# Design review: an antibody Fv against an Rrf2 family protein

The target is an Rrf2 family protein from Lentisphaera: MRLNLKTDYALRILLHAAKNKEKLITSTEVSERYNITQANVTQIVNALKKKGYLNVKRGRYGGGFTLSDPPEEMRIGNIIKDIEPDLDLVQCFNNERNTCPVIDSCKLAGLMYSGLNAFLEKMNEQTLADII

The starting Fv, numbered sequentially along each chain (H: marks heavy, L: light, and target residues have no prefix): VH: DVQLQESGPSLVKPSQTLSLTCSVTGDSKRPMHISWIRKFPGNRLEYMGYVGLSGGTDYNPSLKSRISITRDTSKNQYYLDLNSVTTEDTATYYCANLQKAYWGQGTLVTVSA VL: DIVLTQSPATLSVTPGNSVSLSCRASQSIDDDLHWYQQKSHESPRLLIKYADILHSGIPSRFSGSGSGTDFTLSINSVETEDFGMYFCQQSDELPYTFGGGTKLEIK

Folding the sequences together gives this model.
């Protein structure tokens, strides 16, 4: 199982903001520090803003962002769930694309769903603050 | 369930300082982004400024040096001070967290001699 | 400051019909546009965030569209509880600004 690169970058951006909560963070400094293209940083910051994780400021400051909540309140599993675009582990999870020939008795889908929930619950044992 | 509530005087004389308190209750999350917004007679809304998680502030340039937004995190309270008020400062004042869409009920402040 | 111009100022509608409210920005604000409803003696209530994202708990008859400078709030099959003031607000650039509002009233 592999998390999307966007999710990895999103977590790194959030961790950077948590370590530097005293200042406005720029896309340029993140791009340089983590070797992420400025275009990708901008796209991910916008996604995090829309999910309520970042407050983006523009105007007379020249632009930047800060965390929306204290990092002690930001659970890692919830962040992954909000950002990871495709948590359908098998065809049977995706109702729009379900081609599973045995859907009525698919024990594999049940097992995979249970595993996904256990993974997210384990990740939710930690907050952003816990892994700074 | 976060709740915001404004409190303070309903009547202030011109040239005095308007001082309001925003009390945050419910989920006792630590520092919150708190903005102050006012609604004038005639339904015009104005963003006044905010205080962030680290205590940093941003103020609407239209209010310049008249405004101060502060906080006491131990009381979970946020304060608005607006100096040298005139009758044009008569409005309903709100505190809000705009990202989470939490708004107080609003408090009407009349500036009158 | 970014000026938000709402039109029409007043919109009269019979319950059951659908309406659209307009908000235009004086410069591009991407999708950093939010829609609020405010009824008499109440606080503003967020309906739509970031142009087209329905806020939690808001009925699906509300929807938003647009980007850049032109934005629309749509209400499909207006209900009697929907009458009141509607404001747009931009968060692209400080200071944040609000539109002048559209009053939605019963015809």
């Amino acid at each position: 199982m592999r998390l999307n690169l966007k999710t990895d970058y999103a977590l790194r951006i959030l961790l950077h903001a948590a370590k530097n909560k005293e200042k406005l963070i720029t896309s340029t400094e993140v791009s340089e520090r983590y070797n992420i293209t400025q275009a990708n940083v901008t796209q991910i910051v916008n996604a995090l803003k829309k999910k309520g994780y970042l407050n983006v400021k523009r105007g007379r400051y020249g632009g930047g962002f800060t965390l929306s909540d204290p990092p002690e309140e930001m659970r890692i599993g919830n962040i992954i769930k909000d950002i990871e675009p495709d948590l359908d582990l098998v065809q049977c999870f995706n109702n729009e694309r379900n081609t599973c020939p045995v859907i009525d008795s698919c024990k594999l889908a049940g097992l995979m769903y249970s595993g996904l929930n256990a993974f997210l619950e384990k990740m939710n044992e930690q907050t952003l603050a816990d892994i700074i | 369930d976060v709740q915001l509530q404004e409190s303070g005087p309903s009547l202030v004389k011109p040239s005095q300082t308007l001082s309001l308190t925003c009390s945050v209750t419910g989920d006792s999350k630590r520092p919150m982004h708190i903005s102050w917004i006012r609604k004038f007679p005639g339904n015009r809304l104005e963003y006044m400024g905010y205080v962030g998680l680290s205590g940093g502030t941003d103020y609407n340039p239209s209010l310049k040096s008249r405004i101060s937004i502060t906080r006491d995190t131990s009381k979970n309270q946020y304060y608005l001070d607006l100096n040298s008020v005139t009758t044009e400062d008569t409005a309903t004042y709100y505190c809000a967290n705009l990202q989470k869409a939490y708004w107080g009920q609003g408090t009407l402040v009349t500036v009158s001699a | 400051d970014i000026v938000l111009t709402q039109s029409p100022a007043t919109l009269s509608v019979t319950p059951g019909n659908s309406v659209s409210l307009s908000c235009r920005a004086s410069q591009s604000i991407d999708d950093d546009l939010h829609w609020y409803q405010q009824k008499s003696h109440e606080s503003p209530r967020l309906l739509i965030k970031y142009a087209d994202i329905l806020h939690s708990g808001i009925p699906s008859r509300f929807s938003g569209s647009g980007s850049g400078t032109d934005f629309t709030l749509s209400i499909n099959s207006v209900e009697t509880e929907d009458f009141g003031m509607y404001f747009c607000q931009q968060s692209d650039e400080l200071p944040y600004t609000f539109g002048g509002g559209t009053k939605l009233e019963i015809k």

All structures and binding effects described here come from a structure prediction model, and none is measured in a laboratory.

## Trial 1: H:S54A + L:Y96H

H:S54 grazes K21 and E22, and L:Y96 only brushes V56. The calculation strongly disfavors the pair, so the starting design remains the baseline. The variant has no reliable pose, and such light contacts do not explain so large an effect.

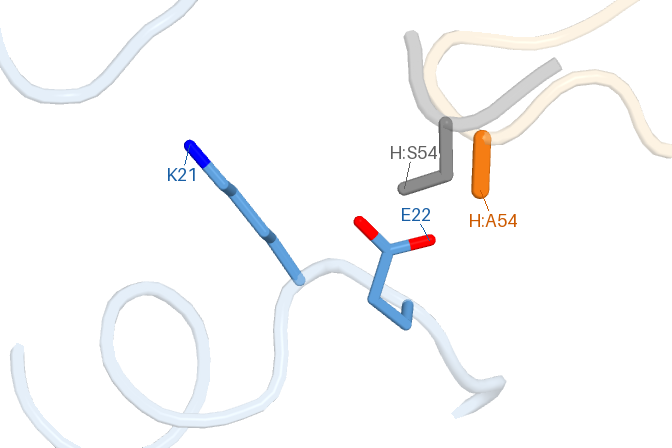
H:S54A beside K21 and E22, with the old side chain gray, the new one orange and target residues blue. In every panel, a dashed line is a polar contact in that particular model; some don't hold up in repeat predictions, and the text doesn't count them.

## Trial 2: H:D58Q + L:D32E + L:Y50R + L:P95K

H:D58 forms a salt bridge with R60 and a hydrogen bond to Y61. L:D32 pairs with K49 and R58, L:Y50 lies against K49 and K50, and L:P95 skims R60. This set is strongly disfavored. The model cannot place the Fv with confidence. Removing an acid near R60 and putting arginine beside two lysines both plausibly suit this basic surface poorly.

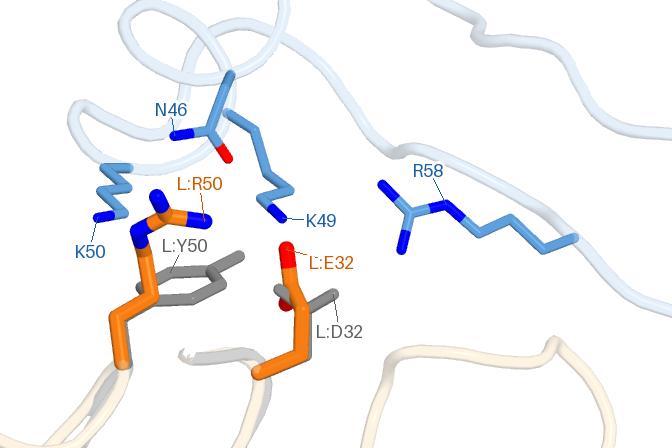
L:Y50R and L:D32E, laid onto the baseline pose, near N46, K49, K50 and R58.

## Trial 3: H:K29Y + H:H33S + L:Y50E

H:K29 has no persistent contact, H:H33 lightly touches N55 and S68, and L:Y50 rests on K49 and K50. The calculation strongly disfavors the combination. No dependable pose emerges. Glutamate complements lysine's charge but may miss the broad surface that a ring offers its hydrocarbon stem, though that edit is not isolated.

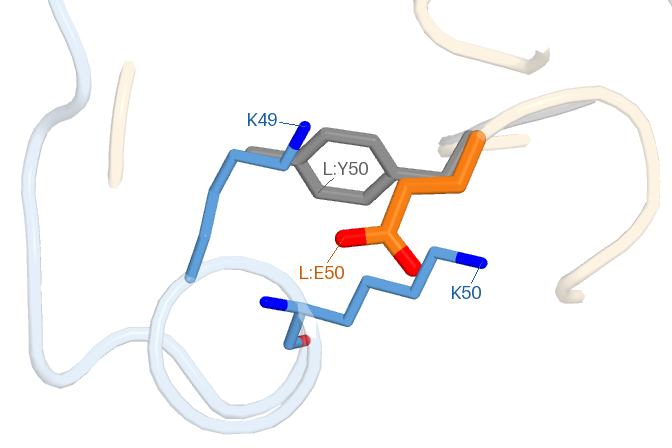
L:Y50E, laid onto the baseline pose, beside K49 and K50.

## Trial 4: H:K29V + H:L53R + L:L94W

H:K29 lacks a steady partner, while H:L53 covers S68, D69 and P70. L:L94 contacts K57 and Y61 and shares a backbone hydrogen bond with R58. The variant is disfavored. Its placement is uncertain, but larger side chains may fit badly where the two leucines already meet the target.

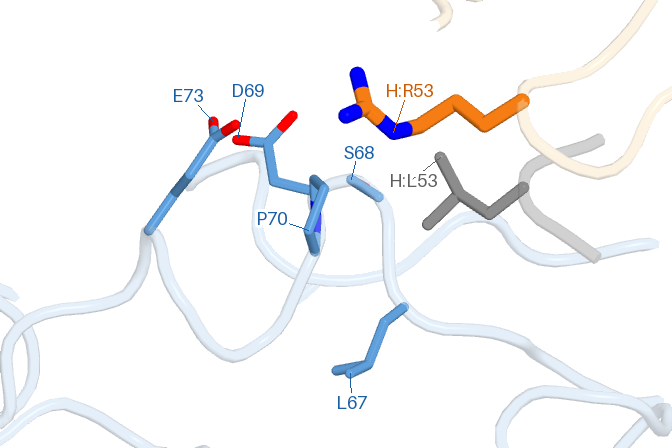
H:L53R near L67, S68, D69, P70 and E73.

## Trial 5: H:R30H + L:D92Y

H:R30, in CDR-H1, leans on P70. L:D92, in CDR-L3, lies against R58 and forms a salt bridge with it. The pair is favored by the calculation and becomes the baseline.

H:H30 reaches E72 and E73 as well as P70. L:Y92 stays against R58, exchanging the salt bridge for a backbone hydrogen bond. Elsewhere, H:Q99 gains a hydrogen bond to N55 and L:L94 leaves K57. Broader packing may outweigh the lost charge pair, but neither edit can be credited alone.

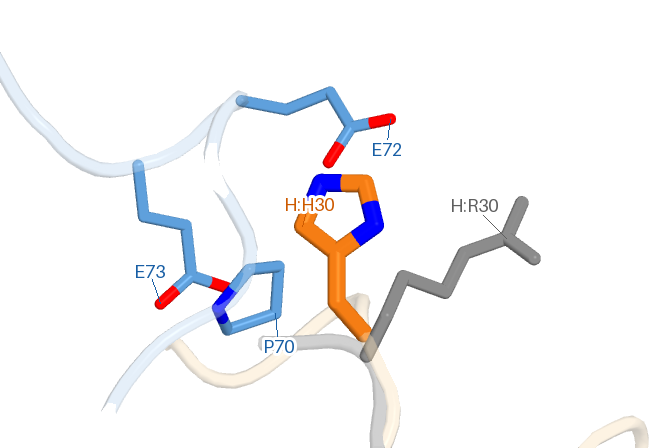
H:R30H beside P70, E72 and E73.

## Trial 6: H:Y59W + H:Q99N + L:D31Q + L:Y50E

H:Y59 makes a backbone hydrogen bond to R60. H:Q99 touches G52 and hydrogen-bonds to N55, S68 and the L54 backbone. L:D31 pairs with K50, and L:Y50 covers K49 and K50. These edits are strongly disfavored. As with the earlier L:Y50 replacements, no confident placement results, perhaps because the hold on the two lysines is disrupted.

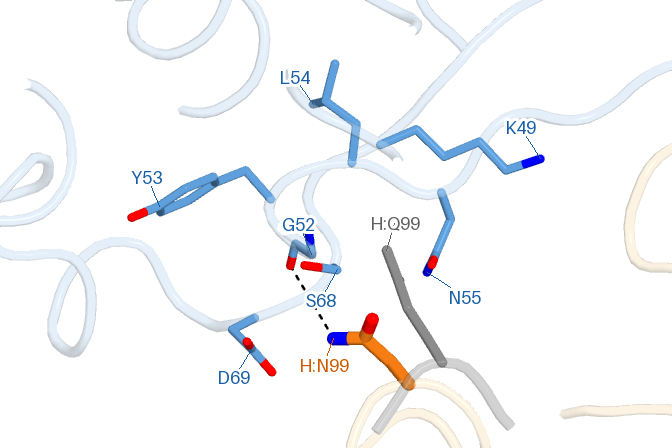
H:Q99N among K49, G52, L54, N55, S68 and D69.

## Trial 7: H:K29N + H:D58Y

H:K29 now brushes E73, and H:D58 holds its salt bridge with R60. The calculation disfavors the change. Neither new residue keeps a steady contact, and H:Q99 trades its bond to N55 for one to the K49 backbone. Losing the charge pair with R60 is the likeliest cost.

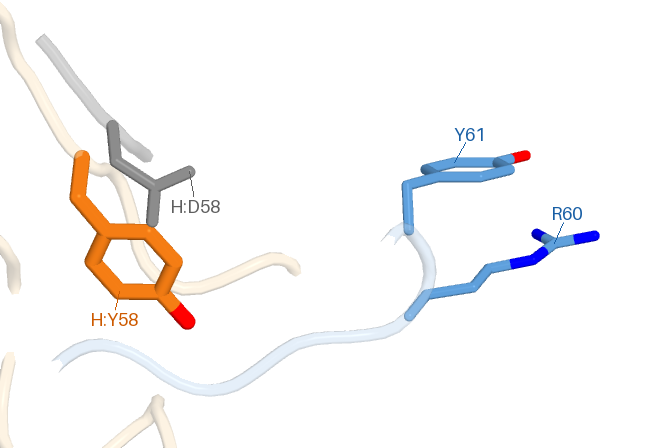
H:D58Y near R60 and Y61.

## Trial 8: H:M32Q + H:H33P + H:Q99N

H:M32 has no lasting contact, and H:H33 grazes N55. H:Q99, in CDR-H3, engages G52, L54, N55 and S68. The calculation favors this set, which is carried forward as the baseline.

H:Q32 rests on P70 and hydrogen-bonds to E73, H:P33 skims S68 and D69, and the shorter H:N99 bonds to the S68 backbone. H:N97 gains a hydrogen bond to D69, while H:K100 packs against D69 and gains a salt bridge with E73, which H:H30 no longer touches. Together the edits seem to bring more hydrogen-bond donors to this acidic stretch. H:Q99N also appears in trial 6, so a disfavored set does not rule out each member.

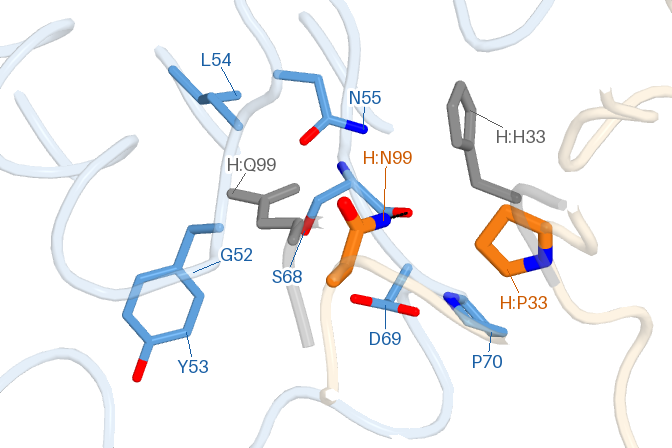
H:Q99N and H:H33P near G52, L54, N55, S68, D69 and P70.

## Trial 9: H:S54E + H:G56Q

In CDR-H2, H:S54 sits against E22 and H:G56 has no steady partner. The pair is disfavored. H:E54 contacts K21 and E22, forming a salt bridge with K21, which H:Q56 only brushes. However, H:Q32 loses P70, H:N97 loses D69 and H:K100 loses its bridge to E73. Those losses may outweigh the local gain.

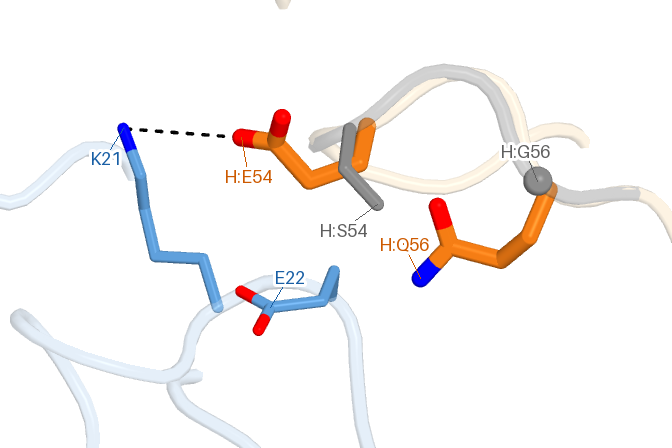
H:S54E and H:G56Q beside K21 and E22.

## Trial 10: H:P33S + L:S91F

H:P33 lightly touches S68 and D69, and L:S91 makes no sustained contact. The calculation strongly disfavors these edits. Neither new side chain engages the target, and despite gains elsewhere, H:Q32 leaves P70 and H:N97 leaves D69. The effect is probably indirect: removing proline may loosen CDR-H1, or phenylalanine may crowd neighboring loops.

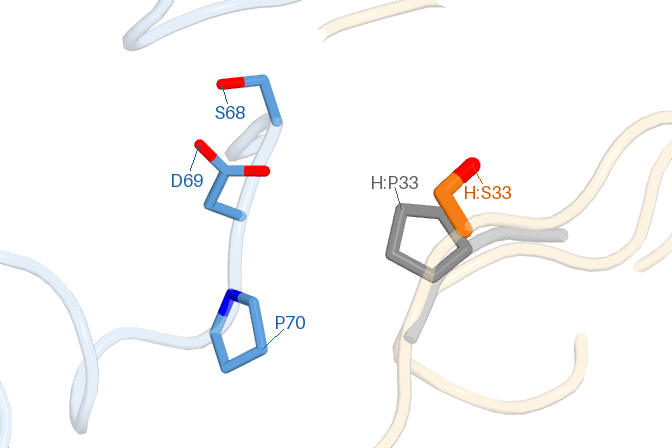
H:P33S near S68, D69 and P70.

## Trial 11: H:K100Y + L:L94A

H:K100 lies against D69 and pairs with E73. L:L94 rests on Y61 and makes a backbone hydrogen bond to R60. The variant is strongly disfavored. Both positions disengage, and hydrogen bonds from H:D58, H:N97 and H:N99 disappear. Removing a positive charge from the acidic patch while trimming the leucine likely undermines two separate anchors.

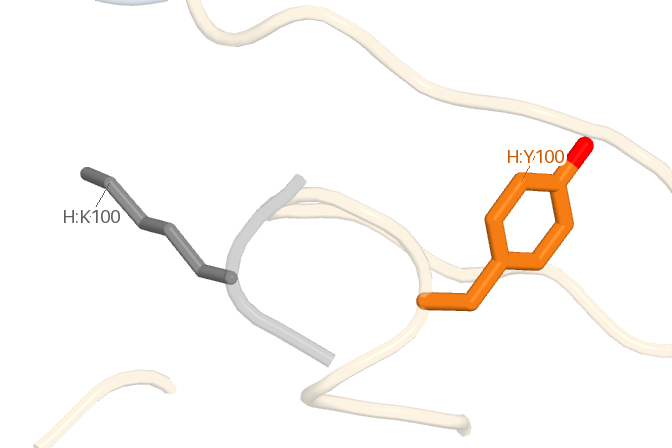
H:K100Y, with the baseline binder laid onto the new pose and no target residue close enough to draw.

## Trial 12: H:Y50K + H:Y59R + L:I53A + L:Y92I

H:Y50 hydrogen-bonds to K57, and H:Y59 has a backbone bond to R60. L:I53 touches K50, while L:Y92 packs and bonds with R58. The calculation strongly disfavors the set. Of the new residues, only L:I92 stays in contact, touching R58 without the hydrogen bond. L:D32 also loses its bridge to R58, and H:D58 its bond to Y61. Repulsion between the added positive charges and this basic segment is a plausible cause.

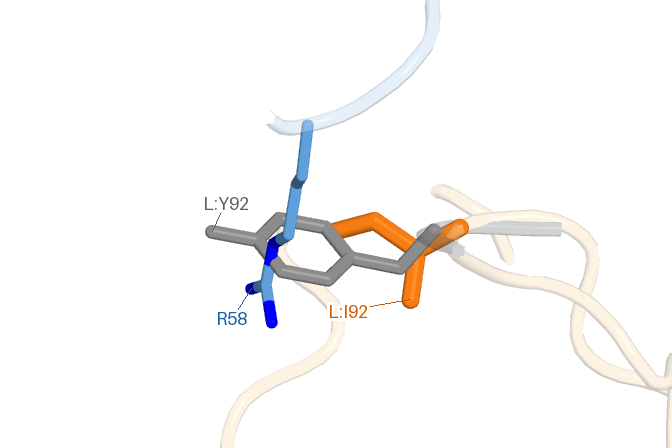
L:Y92I beside R58.

## Trial 13: H:S54N + L:D31G + L:E93K

H:S54 contacts E22, L:D31 pairs with K50, and L:E93 lies along R58. This combination is strongly disfavored. L:G31 loses contact, H:N54 and L:K93 merely graze the target, and H:Q32, H:D58 and H:N97 shed interactions. The light chain probably complements the basic surface less well with one acid removed and another reversed in charge.

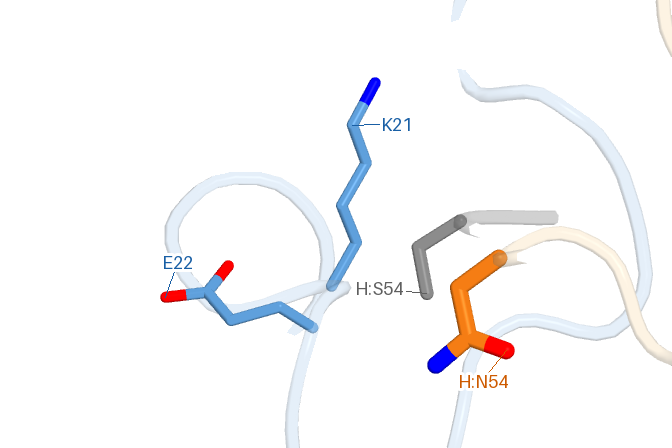
H:S54N near K21 and E22.

## Trial 14: H:P33N + H:N99L + L:E93S

H:P33 skims S68 and D69, H:N99 bonds to the S68 backbone, and L:E93 touches R58. The calculation disfavors the variant. H:L99 packs against N55 and S68, but its side chain cannot hydrogen-bond. H:N33 has no steady contact, and L:S93 only faint ones. H:Q32 loses P70 and E73, and H:N97 loses D69; new bonds from H:H30 and H:S54 apparently do not compensate.

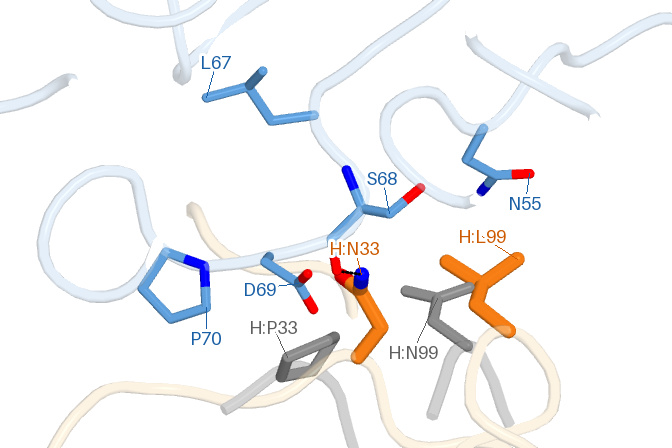
H:N99L and H:P33N near N55, L67, S68, D69 and P70.

## Trial 15: H:H30I + H:I34M + H:S54E + H:G56Q

H:H30 rests on P70 and E72, and H:S54 on E22. H:I34 and H:G56 have no persistent contacts. Favored by the calculation, this set becomes the baseline.

H:I30 keeps the same partners, and H:M34 stays off the target. H:E54 forms a salt bridge with K21, and H:Q56 hydrogen-bonds to that residue's backbone. L:L94 regains its backbone bond with R58, while H:S28 loses its bond to E73 and both H:N97 and H:K100 lose contacts with D69.

H:S54E + H:G56Q alone is disfavored in trial 9, so the difference lies with H:H30I, H:I34M or both. They may let CDR-H2 reach K21 while H:Q32 keeps P70 and H:K100 keeps E73.

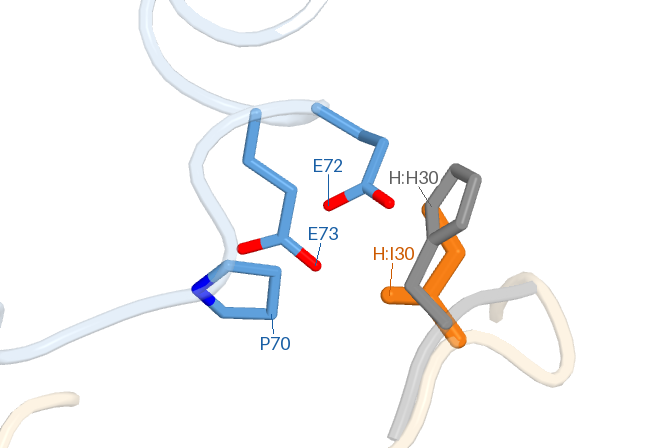
H:H30I beside P70, E72 and E73.

## Trial 16: H:N99D + H:K100Y + L:Y92D + L:L94Y

H:N99 hydrogen-bonds to N55 and the S68 backbone, and H:K100 pairs with E73. L:Y92 and L:L94 both make backbone bonds with R58. The calculation strongly disfavors these edits. No trustworthy pose remains. A more negative CDR-H3 may be repelled by D69 and E73, although the light-chain edits could matter as much.

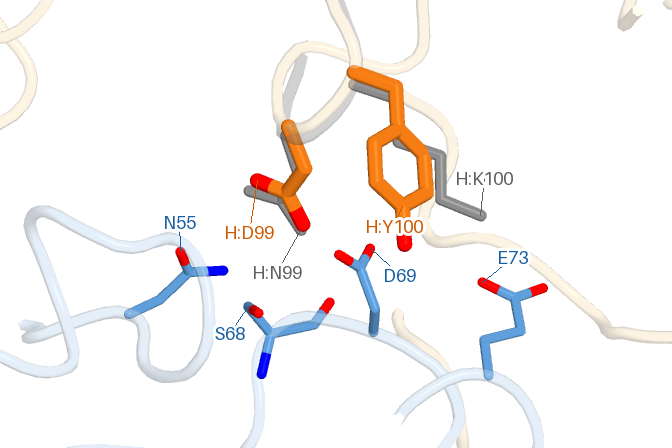
H:N99D and H:K100Y, laid onto the baseline pose, near N55, S68, D69 and E73.

## Trial 17: H:E54R + H:D58E

H:E54 pairs with K21 and touches E22, while H:D58 pairs with R60 and rests on Y61. The variant is disfavored. H:R54 keeps the packing but replaces the salt bridge with a bond to the K21 backbone, and H:E58 switches to K57. H:L53 and H:Q56 lose K21, and H:P61 loses R60. Side-chain length may therefore matter at H:58 even when charge is conserved, though the charge reversal at H:54 confounds this.

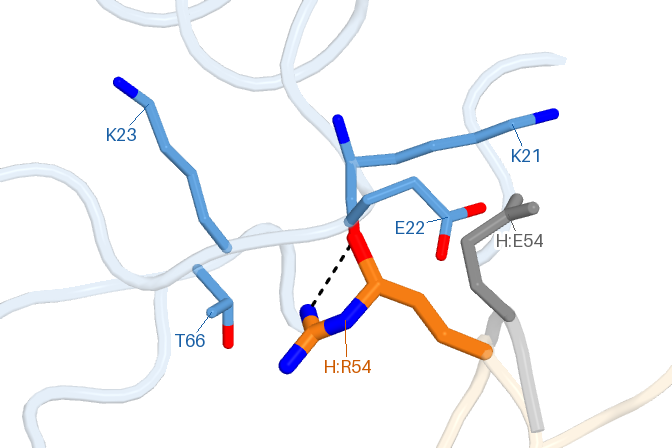
H:E54R near K21, E22, K23 and T66.

## The resulting design

The best design overall is the baseline from trial 15: VH: DVQLQESGPSLVKPSQTLSLTCSVTGDSKIPQPMSWIRKFPGNRLEYMGYVGLEGQTDYNPSLKSRISITRDTSKNQYYLDLNSVTTEDTATYYCANLNKAYWGQGTLVTVSA VL: DIVLTQSPATLSVTPGNSVSLSCRASQSIDDDLHWYQQKSHESPRLLIKYADILHSGIPSRFSGSGSGTDFTLSINSVETEDFGMYFCQQSYELPYTFGGGTKLEIK

It carries H:R30I + H:M32Q + H:H33P + H:I34M + H:S54E + H:G56Q + H:Q99N + L:D92Y. The calculation strongly favors it over the start and predicts its interface with confidence.

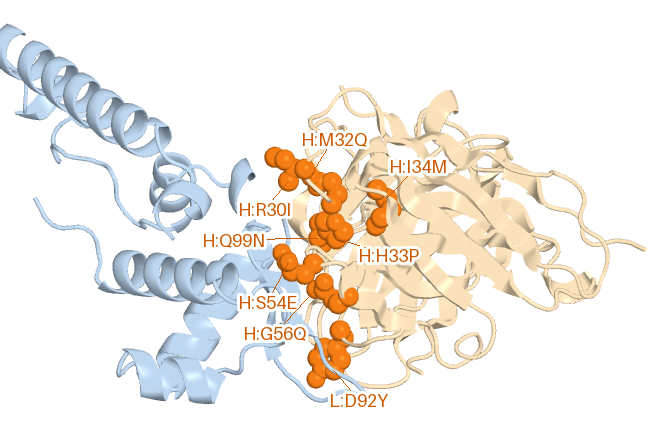
The final complex, with the target pale blue, the binder pale orange and side chains that differ from the start as orange spheres.

## What this target wants from a binder

Every trial combines edits, so preferences at single positions are inferences. On the basic surface, the predictions favor acids supported by tyrosines: L:D31 for K50, L:D32 for K49 and R58, and a short aspartate at H:58 for R60. L:Y50 covers K49 and K50, H:Y50 hydrogen-bonds to K57, and L:Y92, L:E93 and L:L94 hold R58.

From S68 to E73, they favor aliphatic packing on P70 by H:I30 and H:L53, neutral amides at H:32 and H:99 for hydrogen bonds, and a positive H:K100 opposite E73. H:P33 may support the loop's shape. H:D27 remains close to the like-charged E73, a possible liability that is untested. At K21, H:E54 and H:Q56 are favored only in the company of H:I30 and H:M34.

The predictions argue against adding positive charge opposite the basic surface, removing its acidic partners, or replacing L:Y50, L:L94, H:D58 or H:K100. They tend to favor a new contact when the hold on both charged regions survives alongside it.